Engineer: The target is the excinuclease UvrABC ATPase subunit from Flavobacterium, possibly a single domain of it.

Target sequence: MVELIDFLQGRRISILTPKLKSFSGDLKKVSQEIEDYGFFKLRINGKMIDVDQINTIKTNSNFVFDIDVVIDRLTLNKDNNIISQFLKSLSIALRHGDGSKIVVFLDFDTKEEFRFQMSEDILKNIQL

Starting minibinder: QKSNGAPVKVEIVMKKPLDKEDAKKLLKQLKKLIDEVRKSGKPKSHVFKSKKGYEVYFRVSLRN

Structure prediction before any mutation:
Amino acid sequence: MVELIDFLQGRRISILTPKLKSFSGDLKKVSQEIEDYGFFKLRINGKMIDVDQINTIKTNSNFVFDIDVVIDRLTLNKDNNIISQFLKSLSIALRHGDGSKIVVFLDFDTKEEFRFQMSEDILKNIQL
Amino acid sequence: QKSNGAPVKVEIVMKKPLDKEDAKKLLKQLKKLIDEVRKSGKPKSHVFKSKKGYEVYFRVSLRN
Repeated sequence: MVELIDFLQGRRISILTPKLKSFSGDLKKVSQEIEDYGFFKLRINGKMIDVDQINTIKTNSNFVFDIDVVIDRLTLNKDNNIISQFLKSLSIALRHGDGSKIVVFLDFDTKEEFRFQMSEDILKNIQL
Repeated sequence: QKSNGAPVKVEIVMKKPLDKEDAKKLLKQLKKLIDEVRKSGKPKSHVFKSKKGYEVYFRVSLRN
């Protein structure tokens, strides 16, 4: 875990997890469900949207959506409080995803994306 | 030199935990692969084998 923190250190990152892929249902219902869990930002087809602005998304029967939930945003460093926040957010991301066990780190400044697919054994180590 | 400024997408599949030494080796190999993709512009994949024989799969591509 320290090695991942060193790799990402200094980056302003968003932590995301995939929630729905190729979704064609009711975006308002999904957005409300996510907001009920306490999250307020989504990434829909690569675009960051506040949950209260879901109505601005154009829909018709031909549109499908990849929906990621934004779990947290932070500038990663070796401060103990930031490391604690980072580890908590990883645990939350793995719990609230679509079961694929994917956590995404998106660098706000460079737009680089780092996608980790993790096993249950790795998840147990993060929760310690 | 067109290695700077091009964003990458990195995908990593880990099935088992790695110890610190293997994690350092994996990240060193990842940094090398990122540099190679930035220079070539072509997607590349790699398999890291841990000391215990576990495999970690990673793929790097330029982000659109």

Analyst: All structures and binding effects here are computed estimates, which experiments would have to confirm.

Engineer: Binder Glu11, on the first strand, rests against target Arg115. How would a mutant differing only by E11Q compare in affinity?

Analyst: Predicted affinity is roughly unchanged, so the starting design remains the current lead. Gln11 only grazes Arg115, and binder Lys9 no longer sits near that arginine's like charge. A lost contact and an eased repulsion may cancel.

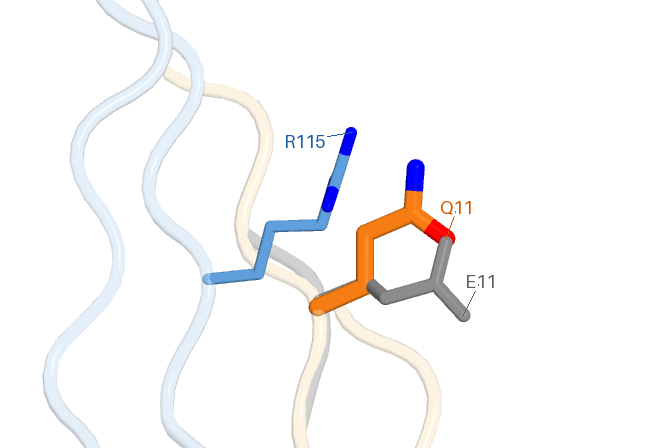
E11Q beside target Arg115, with the old side chain gray, the new one orange and target residues blue. The close-ups each come from a single predicted structure, whose polar contacts are dashed; the discussion ignores those that don't recur across predictions.

Engineer: Binder Pro7, in the loop before that strand, lies against target Lys111 and Glu112. What is the net effect of P7T?

Analyst: A large predicted loss. The mutant cannot be placed reliably on the target, so its contacts are unknown. Proline restricts the backbone, and threonine may leave the entry to the strand too loose.

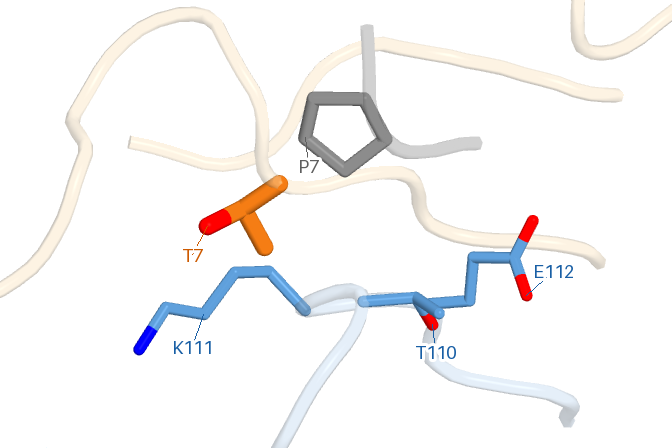
P7T near target Thr110, Lys111 and Glu112.

Engineer: Binder Val10 makes backbone hydrogen bonds to target Glu113 and Arg115 and touches Phe114. Would V10W hurt the binder's grip?

Analyst: Yes, modelled binding weakens greatly, and no dependable bound arrangement emerges. Valine suits a strand and takes little room. Tryptophan is probably too bulky to fit while the two backbones stay paired.

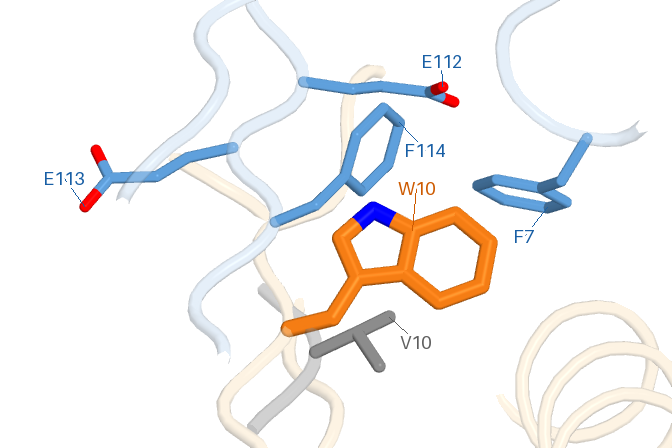
V10W among target Phe7, Glu112, Glu113 and Phe114.

Engineer: Take P7L with K31M. Binder Pro7 touches target Lys111 and Glu112, while Lys31, on the binder's helix, contacts target Phe7. Should this mutant bind worse than the current lead?

Analyst: Yes, it is expected to bind far worse, and its placement is uncertain. Losing proline is a plausible cause, given P7T, but the effect of Met31 cannot be separated out.

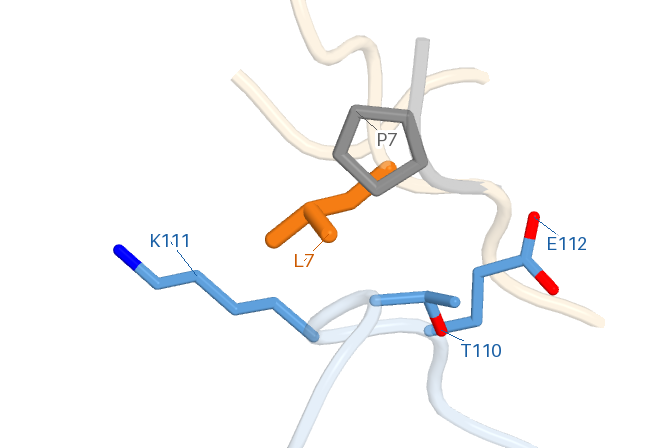
P7L near target Thr110, Lys111 and Glu112, with the mutant laid onto the earlier design's pose.

Engineer: Binder Lys16, in the loop after the first strand, forms a salt bridge with target Asp121. If K16M were made, would binding suffer?

Analyst: Yes, predicted binding suffers, and the model settles on no clear complex. Methionine is long and flexible like lysine but uncharged, so the missing attraction to Asp121 may be responsible.

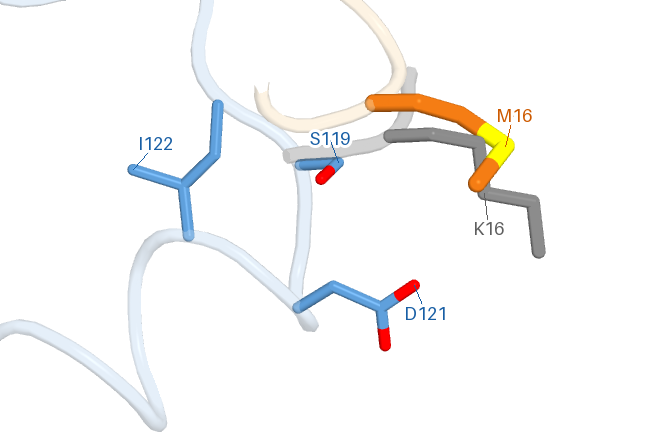
K16M near target Ser119, Asp121 and Ile122.

Engineer: Is K16I, replacing that same binder lysine opposite target Asp121, a gain or a loss?

Analyst: Seemingly a large loss in the predictions, again without a trustworthy placement. Isoleucine also lacks the charge, and its branching close to the backbone may suit this loop poorly. That could explain why it fares worse than methionine.

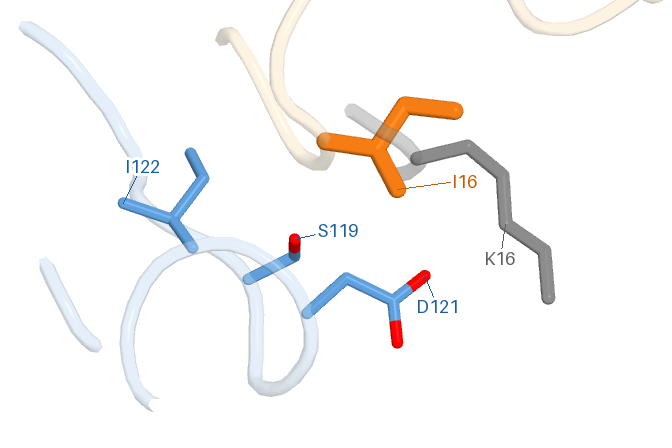
K16I near target Ser119, Asp121 and Ile122.

Engineer: Imagine P7L with E11D, changing the binder proline against target Lys111 and Glu112 and the glutamate against target Arg115. How would affinity compare?

Analyst: Predicted affinity is lower, and the bound geometry is unresolved. Aspartate keeps the charge with a shorter reach, but neither edit is isolated. Still, every mutant lacking Pro7 has lost ground, which suggests that its rigidity matters.

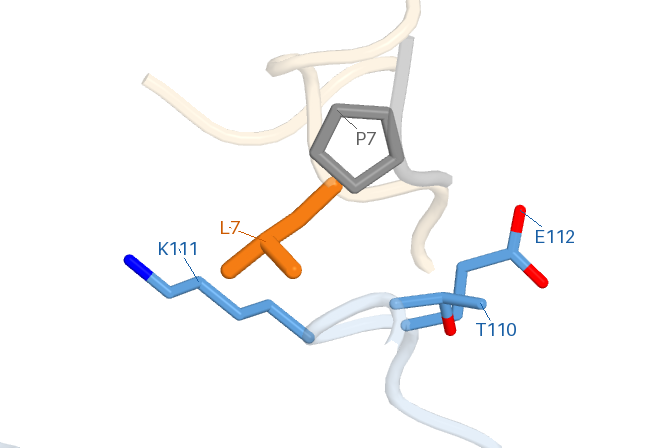
P7L near target Thr110, Lys111 and Glu112, with the mutant overlaid on the earlier design's pose.

Engineer: Binder Met14, late in the first strand, shares backbone hydrogen bonds with target Gln117 and Ser119 and touches Ile122. What is the net effect of M14I?

Analyst: A net gain in computed binding, so this becomes the current lead. Ile14 keeps the Gln117 bond and Ile122 contact, loses the Ser119 bond and adds contact with target Met118. Binder Lys20 also reaches target Gln127. Isoleucine favors strands and is less floppy than methionine, so it may fit this nonpolar patch more firmly.

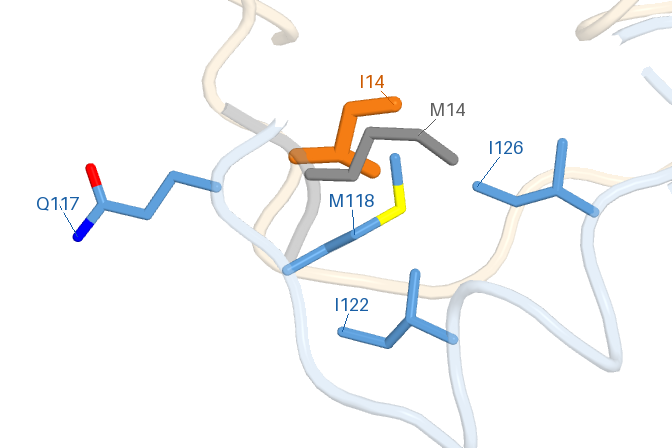
M14I among target Gln117, Met118, Ile122 and Ile126.

Engineer: Binder Leu27, on the helix, leans on target Glu3 and Phe7. Would L27F hurt the grip?

Analyst: No, it is predicted to improve it, and L27F joins M14I in the current lead. Phe27 keeps both contacts and adds target Leu4 and Phe116, while binder Ile34 now meets target Phe7. The larger ring probably fills a hydrophobic space between the target's helix and strand that leucine only partly occupies.

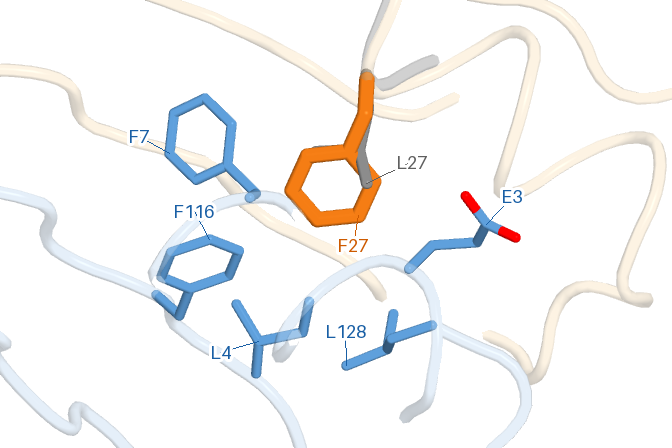
L27F among target Glu3, Leu4, Phe7, Phe116 and Leu128.

Engineer: Consider L18Y with R63K, both in binder loops. Leu18 just brushes target Gln127. Arg63 forms a salt bridge with target Glu113, hydrogen-bonds to the Lys111 backbone and sits near the like charge of Arg43. Should this mutant bind worse?

Analyst: Yes, far worse by prediction. Lys63 keeps those interactions and nestles against target Lys111 and Glu113, and Tyr18 touches target Ile122. However, binder Pro7 loses its contacts with target Lys111 and Glu112. The binder may sit differently, though neither edit can be blamed alone.

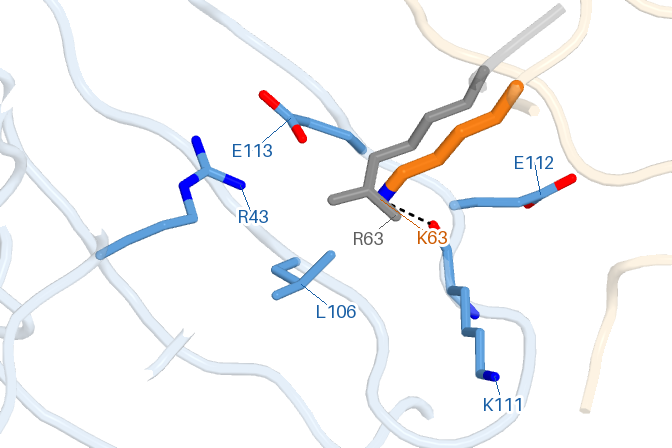
R63K among target Arg43, Leu106, Lys111, Glu112 and Glu113.

Engineer: Would binding suffer if L18Q alone replaced that binder leucine, with its faint contact to target Gln127?

Analyst: Yes, computed binding suffers badly, with no reliable placement. So slight a contact does not explain the loss. Leucine may instead support the binder's own fold, in a way that polar glutamine, and perhaps bulky tyrosine, cannot.

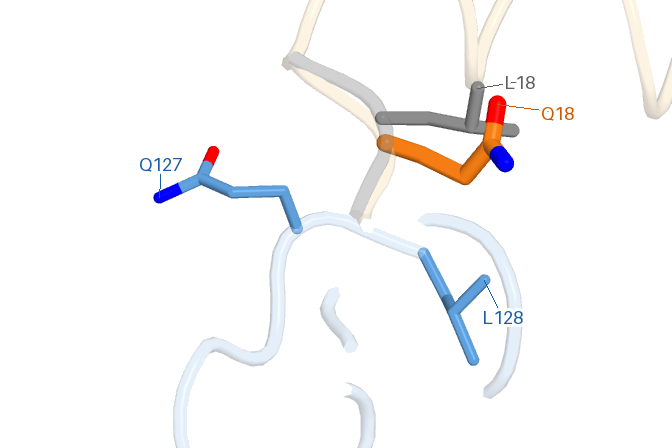
L18Q near target Gln127 and Leu128, with the mutant laid onto the earlier design's pose.

Engineer: Binder Ile12 pairs its backbone with target Arg115 and Gln117 and touches Phe116, while binder Arg63 engages target Glu113 and Lys111 near Arg43. Is I12V with R63K a gain or a loss?

Analyst: Seemingly a gain in predicted binding, and both edits enter the current lead. Val12 and Lys63 keep their predecessors' contacts, and binder Val8 adds a backbone hydrogen bond to target Glu112. Smaller side chains may let the strands settle together, but the credit cannot be divided. Since Lys63 is tolerated here, Tyr18 looks the likelier cause of the earlier loss.

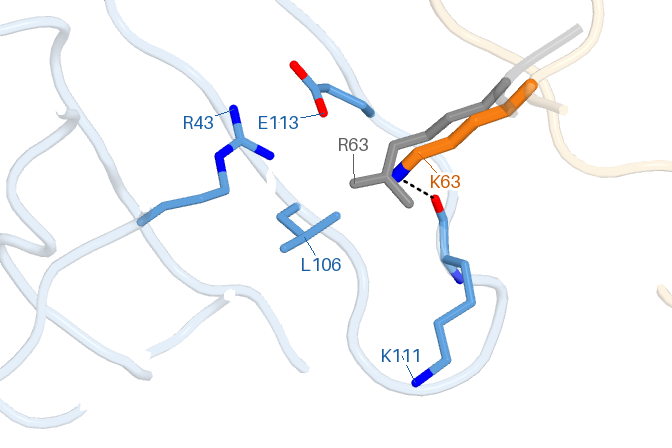
R63K among target Arg43, Leu106, Lys111 and Glu113.

Engineer: Binder Lys31 lies against target Phe7. How would a mutant differing only by K31R compare?

Analyst: Modelled affinity is comparable, so the current lead keeps lysine. Arg31 touches the same ring. Both residues offer a long hydrocarbon stem with a positive tip, which probably makes them interchangeable here.

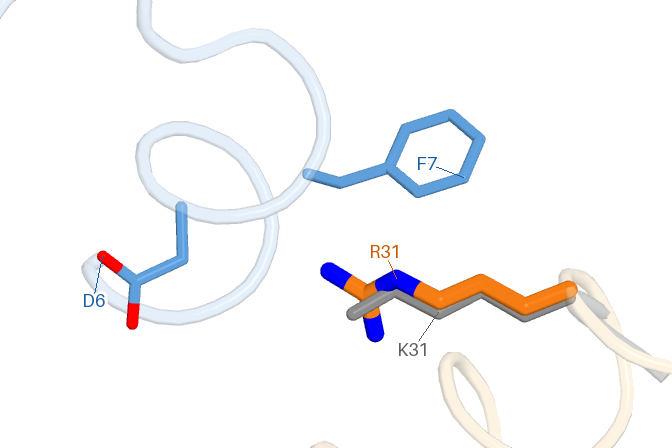
K31R beside target Asp6 and Phe7.

Engineer: Binder Val8, early in the first strand, touches target Glu112 and hydrogen-bonds through its backbone to Glu112 and Glu113. What is the net effect of V8Y?

Analyst: A large net loss is predicted. Tyr8 keeps the Glu113 bond and Glu112 contact and adds target Phe114, but the hydrogen bond to Glu112 disappears. Binder Arg38 also leaves the vicinity of target Arg11, which should ease repulsion. The bulky ring may distort this end of the strand pairing enough to outweigh those benefits.

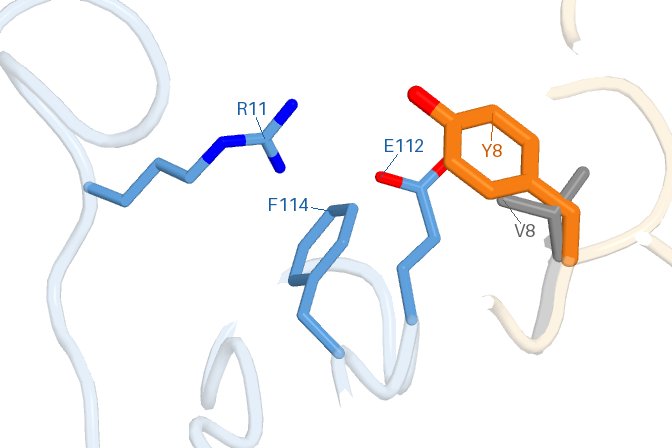
V8Y among target Arg11, Glu112 and Phe114.

Engineer: Pair K31R, at the contact with target Phe7, with E55P on the binder's third strand, where Glu55 makes no lasting target contact. Would that hurt the grip?

Analyst: No, binding is expected to hold steady, and neither edit is kept. Arg31 still meets Phe7, Pro55 makes no lasting contact either, and binder Lys63 gains contact with target Glu113. Proline often disrupts strands, but as K31R alone is neutral, it appears tolerated here.

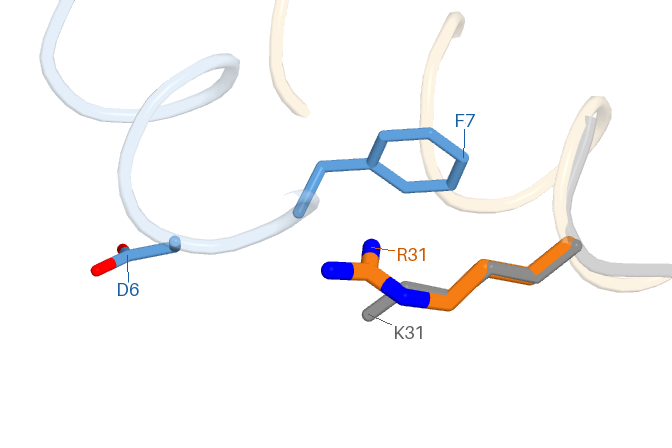
K31R next to target Asp6 and Phe7.

Engineer: Now combine K31R, again at target Phe7, with D35A, where the binder's helix has no persistent target contact. Should this mutant bind worse?

Analyst: No, about the same by prediction, so the current lead stands. Arg31 stays on Phe7, and Ala35 forms no stable target contact. Binder Leu18 gains target Ile126 while binder Ile14 loses target Ile122, possibly an even trade. Alanine suits helices, but brings no evident advantage.

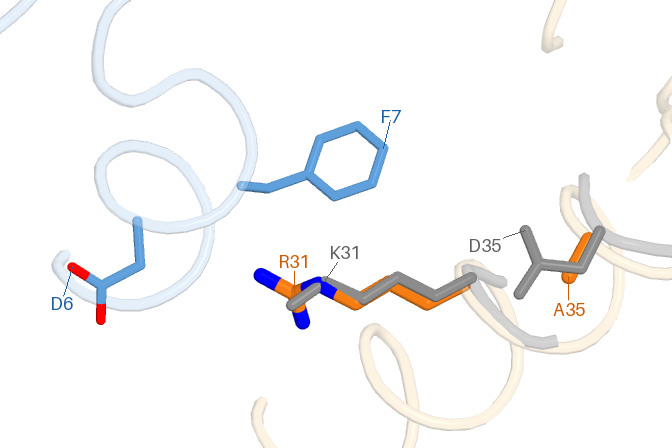
The K31R and D35A mutant, with target Asp6 and Phe7 drawn.

Engineer: Binder Val12 has backbone bonds to target Arg115 and Gln117 and rests on Phe116. If V12Y were made, would binding suffer?

Analyst: Yes, predicted binding drops sharply, and the complex becomes uncertain. Isoleucine and valine both fit here, so tyrosine probably crowds the paired strands, echoing the aromatic edits at binder positions 8 and 10.

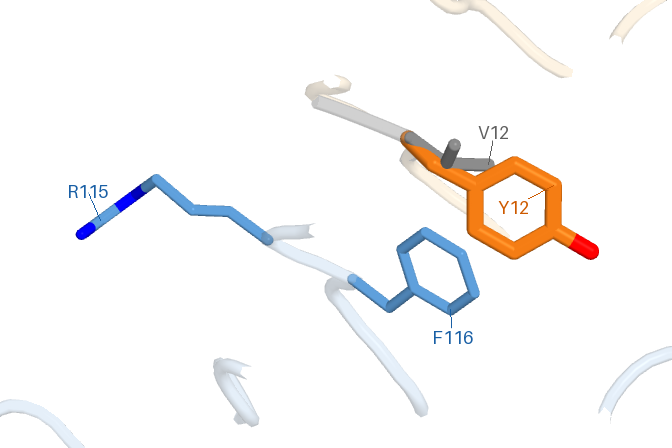
V12Y beside target Arg115 and Phe116.

Engineer: Which design comes out best, and what does this target want from a binder?

Analyst: The best carries I12V, M14I, L27F and R63K. It is predicted to bind far better than the starting design, with a confidently modelled interface.

Its sequence: QKSNGAPVKVEVVIKKPLDKEDAKKLFKQLKKLIDEVRKSGKPKSHVFKSKKGYEVYFRVSLKN

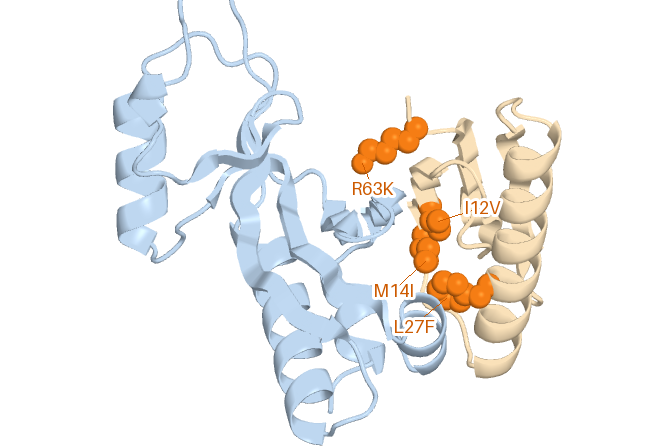
The whole final complex, with the target pale blue, the binder pale orange and side chains that differ from the start as orange spheres.

Analyst: The predictions favor a binder strand paired backbone to backbone with target Glu113, Arg115 and Gln117. Compact, branched hydrophobic residues suit it: valine at binder positions 8, 10 and 12, and isoleucine at 14, against target Ile122. An aromatic ring is favored on the binder's helix, where Phe27 reaches target Leu4, Phe7 and Phe116. Binder Leu30, Ile34 and lysine or arginine at 31 further cover target Phe7.

At the edges, the predictions favor a positive residue at binder position 63 for target Glu113, and binder Arg38 supplies a salt bridge to target Glu112. They also favor keeping binder Pro7, Lys16 and Leu18, although the last two make no steady target contact in the final complex. The changes to avoid are large aromatics at binder positions 8, 10 and 12, hydrophobic replacements for Lys16, and swaps that remove the proline at 7 or the leucine at 18.